The starting design was a 79-residue minibinder that laid two helices and their connecting loop against the ribonuclease VapC from Alphaproteobacteria.

Target sequence: MTISTLVDTNVLIDILGPAEMDARRWSLAALKQTLADGPIVFSAIVWAELSKPSLGEDALARALAWLRPLCEDLPFSAAYPAGSAHNLYRMRGGRRERTLPDFLIGAHALVAGHRLLTRDPARYRSYFPGLNILSPETYPLGDD

Starting binder: GSSSSSSMTYKEMADFLTFALENWGDFTKEEMKEFFKILFEIFGPDEDFRKAYGKDDDDDPAYSEAAFEKFWKDFKKKQ

The two are predicted to dock like this:
Amino acid sequence: MTISTLVDTNVLIDILGPAEMDARRWSLAALKQTLADGPIVFSAIVWAELSKPSLGEDALARALAWLRPLCEDLPFSAAYPAGSAHNLYRMRGGRRERTLPDFLIGAHALVAGHRLLTRDPARYRSYFPGLNILSPETYPLGDD
Amino acid sequence: GSSSSSSMTYKEMADFLTFALENWGDFTKEEMKEFFKILFEIFGPDEDFRKAYGKDDDDDPAYSEAAFEKFWKDFKKKQ
């Protein structure tokens, strides 16, 4: 059975540059598993979050080409569920200014029927309970 | 053309790591060596690696270290 997996920004950041080796190791192992399971998907939202002032889009695409990603626009049908989840988060006292991208990413995965690969599943689990999530909670590395 | 292999070629690994070194962070050589070894363990080696190094055992730690030293030498030469 083939499972398509939409990859969260934090996983791609782990493999591109952060210094935390345990997170990097997990994200690489999870990406290997997702490649064995089916295609990898990048949301337009994730792609936007990877941009940097001095970074060319072509260079980023070449660096990640080995993942053979399917790049997808945000479906219009994801917009309102993302906004609804964000409103609920705010009504429950959420104060982070930049949480809407997470809700757009989660909604994209949900409406398009992709599994979500993320290192930080808590908000997705809370606000998208039907979402299939691959994370350290559901895919722990057994390095011990 | 069969279905996807989950391994990386040497070129793909080198291109990815060069991108990270040039654009994303201040990696020391030791940090890059550790990053390379993890990436190599999970995604390498492929047939191109074996041809380049003449190695039959993919799990040999000395092999992954040799591959890193080739990468580092090639990266420094391009600088």

The binder's first helix set Phe16 and Phe19 against a hydrophobic stretch of the target that included Leu16, Ala63 and Trp66. Its second helix ran along the target's Met21, Arg24, Arg25, Leu28 and Lys32. All structures and all judgments about binding here were computed, not measured. Each variant was built on the best design so far, the current lead, and compared with it.

The first substitution was F43S, at a phenylalanine that lay against the target's Leu28, Leu31, Lys32 and Trp66. The predicted outcome was a decline in binding. The variant could not be placed reliably on the target, probably because small, polar serine cannot fill that greasy hollow.

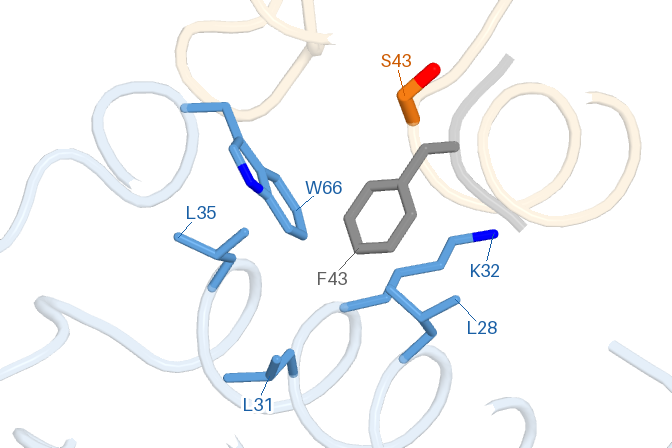
F43S near the target's Leu28, Lys32 and Trp66, with the old side chain gray, the new one orange and target residues blue. These views use one predicted model apiece and draw its polar contacts as dashes; the description keeps to bonds found in a majority of the models.

F19Q+F35Y+I42V+F43W changed residues touching, respectively, the target's Leu55, Arg24, Ala29 and Trp66, among others. With these in place, the binder was expected to bind worse. No dependable binding arrangement emerged, and no single substitution could be blamed.

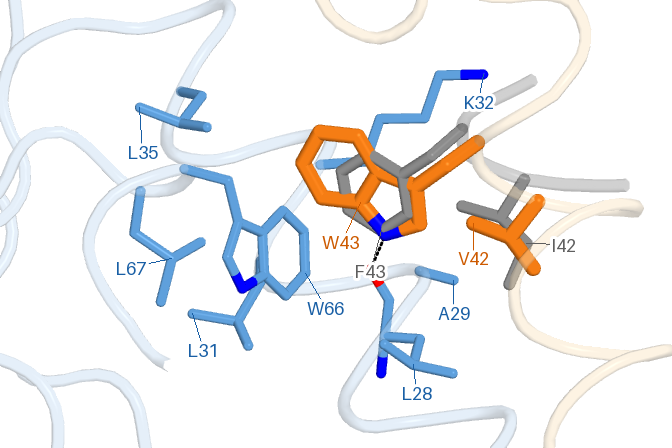
F43W and I42V near the target's Leu28, Lys32 and Trp66.

In F16H+F19M+F27H+I38G, the original residues met the target around Trp66, Leu55, Gly17 and Arg25, respectively. The computed result was negative for binding. The model found no convincing complex, perhaps because so much hydrophobic surface was given up together.

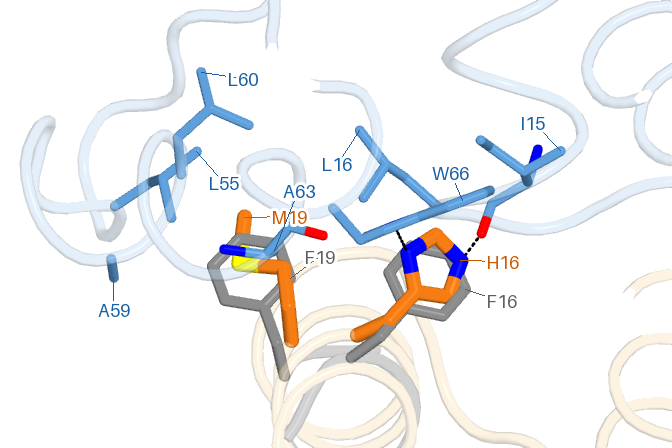
F16H and F19M near the target's Leu16, Ala63 and Trp66.

S6L+F35I replaced a serine that grazed the target's Lys32 and a phenylalanine resting on its Ile15 and Arg24. Affinity was estimated to be higher, and this became the current lead. The binder's Leu6 reached the target's Leu35 and Ala36, while its Ile35 lay on Met21 and Arg24. Either new hydrophobic contact could have supplied the gain.

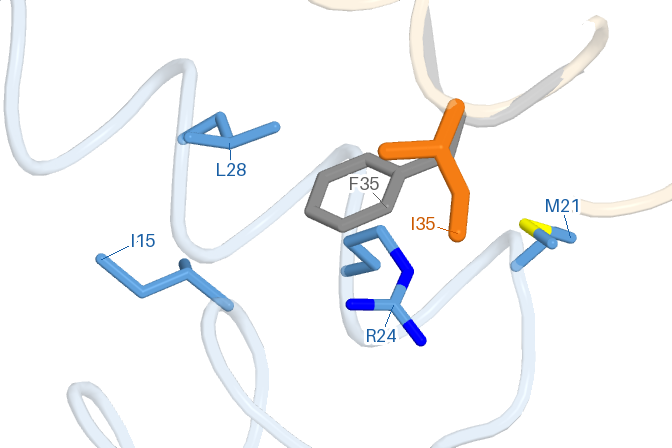
F35I near the target's Ile15, Met21 and Arg24.

I35D then altered that isoleucine on the target's Met21 and Arg24. The predicted effect was weaker binding. Aspartate formed a salt bridge with Arg24 but lost Met21. Charged groups pay to shed their water, and this pairing apparently did not make up for the lost nonpolar contact.

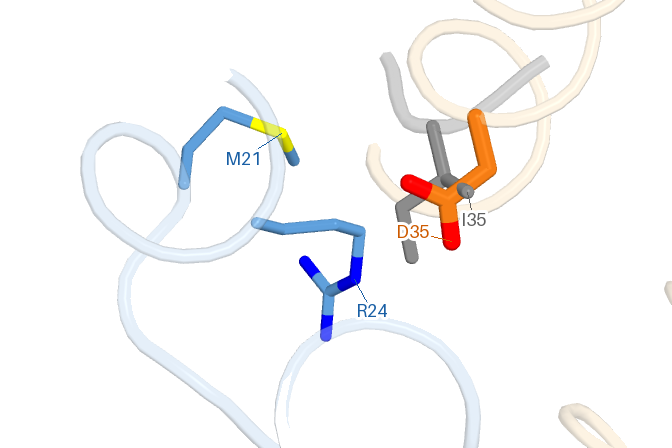
I35D beside the target's Met21 and Arg24.

F19P+E31D changed a ring spanning the target's Leu16, Leu55, Ala59, Leu60 and Ala63, and a glutamate brushing its Met21. The binder was expected to bind about as well as before, and the lead stayed. Pro19 kept only Ala63, Asp31 still brushed Met21, and the binder's Ile38 gained contact with Met21. The contacts do not explain this tolerance, especially since proline usually disturbs helices.

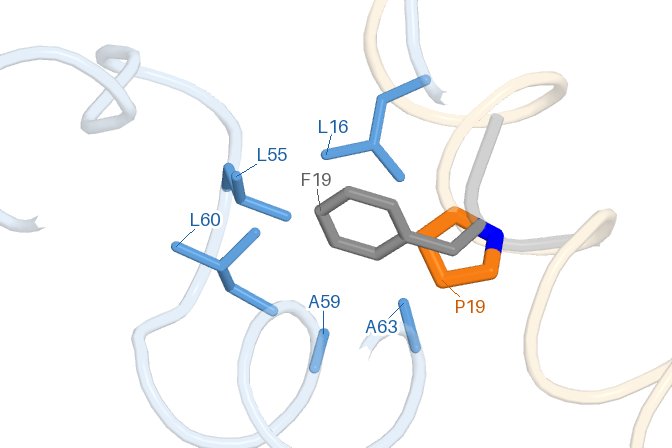
F19P near the target's Leu16, Leu55 and Ala63.

L39R replaced a leucine nestled against the target's Leu28. The computed result was strongly negative for binding. No trustworthy complex was obtained, and a long, charged side chain probably could not be accommodated in these nonpolar surroundings.

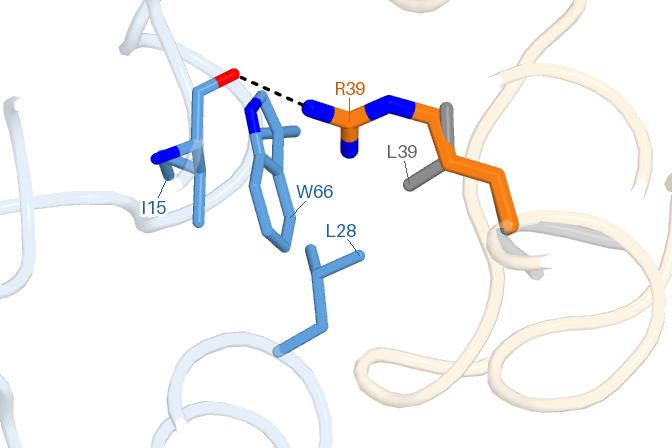
L39R near the target's Ile15, Leu28 and Trp66.

E41R reversed the charge of a glutamate that formed a salt bridge with the target's Arg25. Affinity was estimated to be lower than the lead's. The new arginine sat close to Arg25, so attraction likely became repulsion. A new salt bridge between the binder's Glu12 and the target's Arg68 did not rescue it.

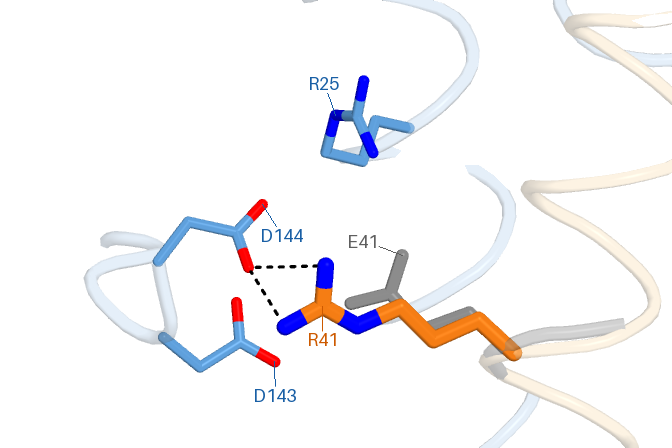
E41R with the target's Arg25, Asp143 and Asp144.

A20V enlarged an alanine that only just reached the target's Leu16. The predicted outcome was an improvement, and the variant became the current lead. Valine settled against Leu16, its extra methyl groups presumably filling a small gap without introducing a polar group.

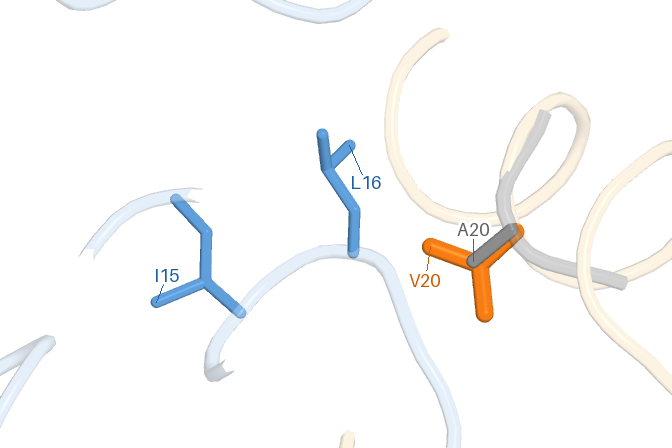
A20V beside the target's Ile15 and Leu16.

L6W+F16R+W24Q+I35L changed residues touching, respectively, the target's Ala36, Trp66, Gly17 and Met21, among others. The binder was expected to bind far worse. Its position on the target became uncertain. Putting arginine into the hydrophobic site of the binder's Phe16 is a plausible cause, though it was not tested alone.

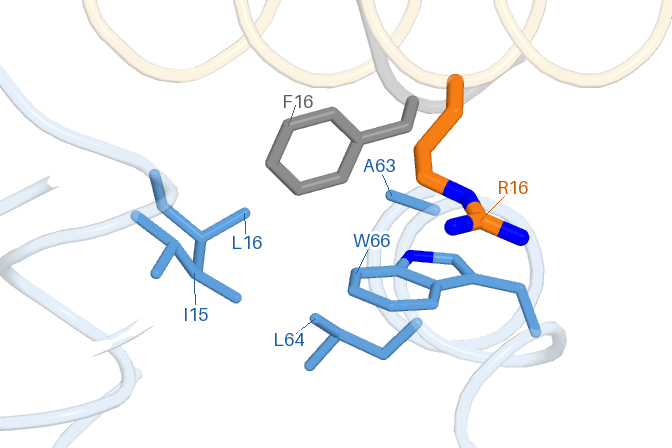
F16R, laid onto the earlier design's pose, near the target's Ile15, Leu16 and Trp66.

I42L altered an isoleucine that contacted the target's Leu28, Ala29 and Lys32 and made a backbone hydrogen bond to Lys32. The computed result was essentially flat, so the lead was kept. Leucine preserved all of these interactions, suggesting that either isomer supplied suitable hydrophobic bulk.

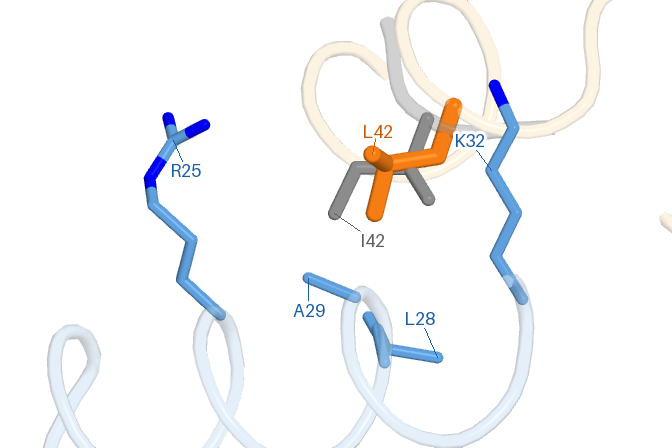
I42L near the target's Leu28, Ala29 and Lys32.

I38E replaced an isoleucine lying on the target's Met21 and Arg25. Affinity was estimated to be far lower. Glutamate formed salt bridges with Arg24 and Arg25, but the binder's Glu34 and Ile35 lost Met21, and its Asn23 lost Leu55. As with I35D, complementary charge seemed a poor exchange for hydrophobic packing.

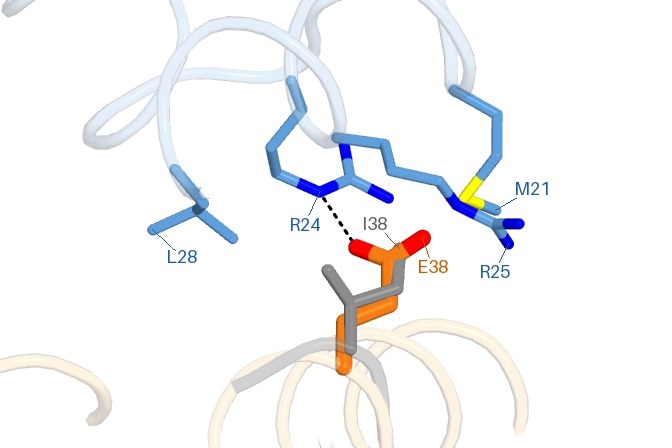
I38E near the target's Met21, Arg24 and Arg25.

E12K+I35L changed a glutamate against the target's Trp66 and the isoleucine on its Met21 and Arg24. A large decline in binding was predicted. No reliable placement was found. Lysine may have been repelled by the target's Arg68, but I35L had also appeared in an earlier steep decline, so either could be responsible.

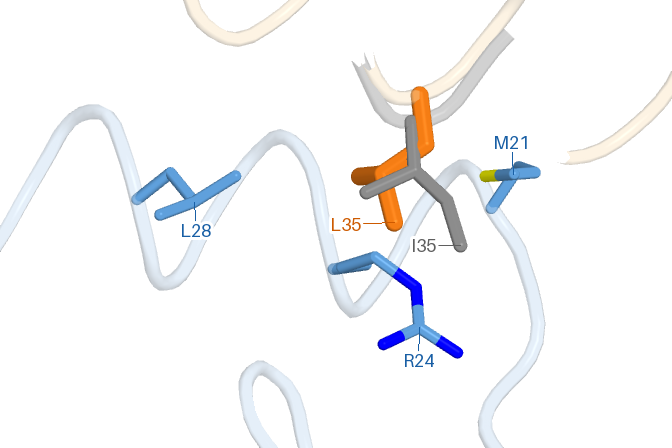
I35L near the target's Met21, Arg24 and Leu28.

E34W put a bulky ring in place of a glutamate touching the target's Met21. The binder was expected to bind much worse. Tryptophan still touched Met21, the binder's Phe27 traded the target's Pro18 for Arg24, and its Ile38 gained Leu28. These shifts do not readily explain so large a drop.

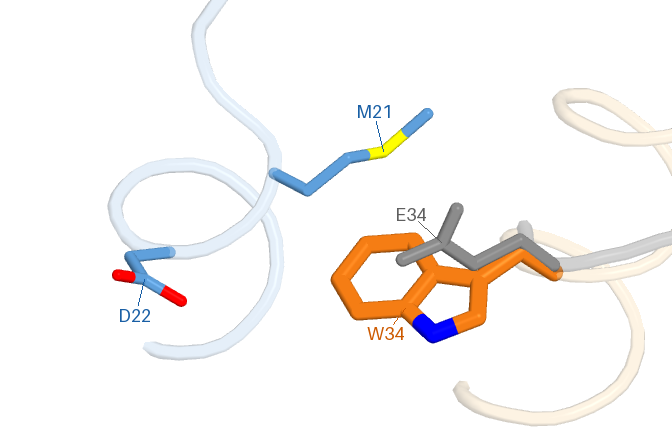
E34W beside the target's Met21 and Asp22.

D15A+F43L changed an aspartate skimming the target's Arg62 and the phenylalanine seated among its Leu28, Leu31, Lys32, Leu35 and Trp66. The computed result was sharply negative. Ala15 only grazed Arg62 and Ala63, and Leu43 kept just Lys32 and Trp66. The binder's Phe16 also lost Trp66, and its Ile42 lost packing with Lys32. An underfilled hollow would fit the F43S result, although D15A may have contributed.

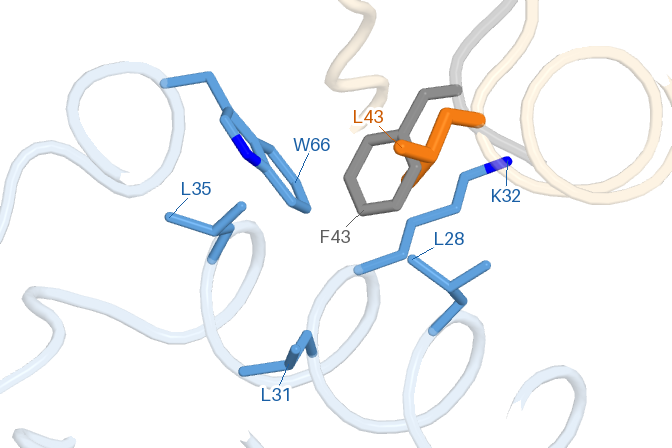
F43L near the target's Leu28, Lys32 and Trp66.

F19Y+W24N+I38L+L39V changed the ring spanning the target's Leu16 and Ala63, a tryptophan covering its Leu16 to Pro18, Lys52 and Leu55, the isoleucine on Met21 and Arg25, and the leucine on Leu28. Affinity was estimated to be higher, making this the current lead. Tyr19 retained the phenylalanine's contacts, and the binder's Asn24 and Asn23 both hydrogen-bonded to the backbone of the target's Leu16. Leu38 extended to Arg24 and Leu28, which Val39 now hardly reached. The binder's Glu34 lost Met21 and its Ile42 lost Ala29. The hydrogen bonds and Leu38's broader reach may have outweighed the losses, but neither was isolated.

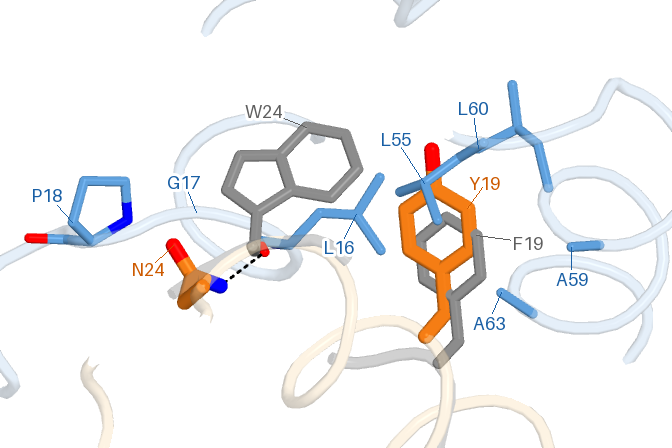
F19Y and W24N near the target's Leu16, Gly17, Leu55 and Ala63.

That variant was the best overall, carrying S6L+F19Y+A20V+W24N+F35I+I38L+L39V. It was predicted to bind far better than the starting design, with a confidently modelled interface.

Final binder: GSSSSLSMTYKEMADFLTYVLENNGDFTKEEMKEIFKLVFEIFGPDEDFRKAYGKDDDDDPAYSEAAFEKFWKDFKKKQ

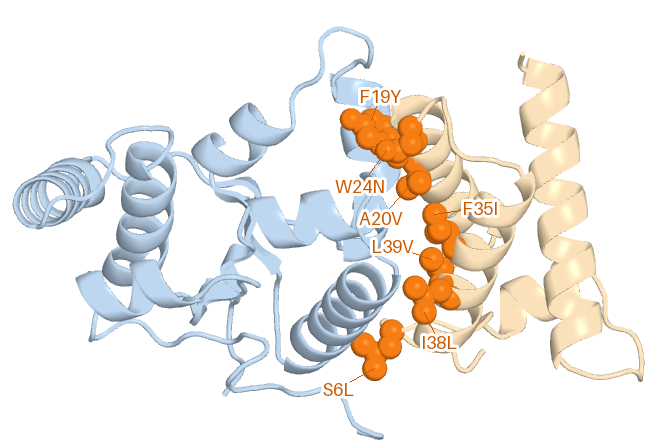
The final complex, with the target pale blue, the binder pale orange and side chains that differ from the start as orange spheres.

The predictions favor a hydrophobic face with a few well-placed polar groups. On the binder, that means phenylalanine at 43 between the target's Leu28 and Trp66, valine at 20 against Leu16, and isoleucine or leucine at 42 near Lys32. Binder positions 35 and 38 favor aliphatic side chains, isoleucine and leucine in the best design, covering the target's Met21 and the nonpolar stems of Arg24 and Arg25. Glutamate suits binder position 41, opposite Arg25. The binder's Leu6, Phe16, Tyr19 and hydrogen-bonding Asn23 and Asn24 belong to the favored design, but none was tested alone, and position 19 tolerated even proline.

On the binder, the predictions argue against shrinking Phe43, placing arginine at 39 or 41, or putting tryptophan at 34. They also disfavor acidic residues at 35 and 38, even where these form salt bridges with the target's arginines.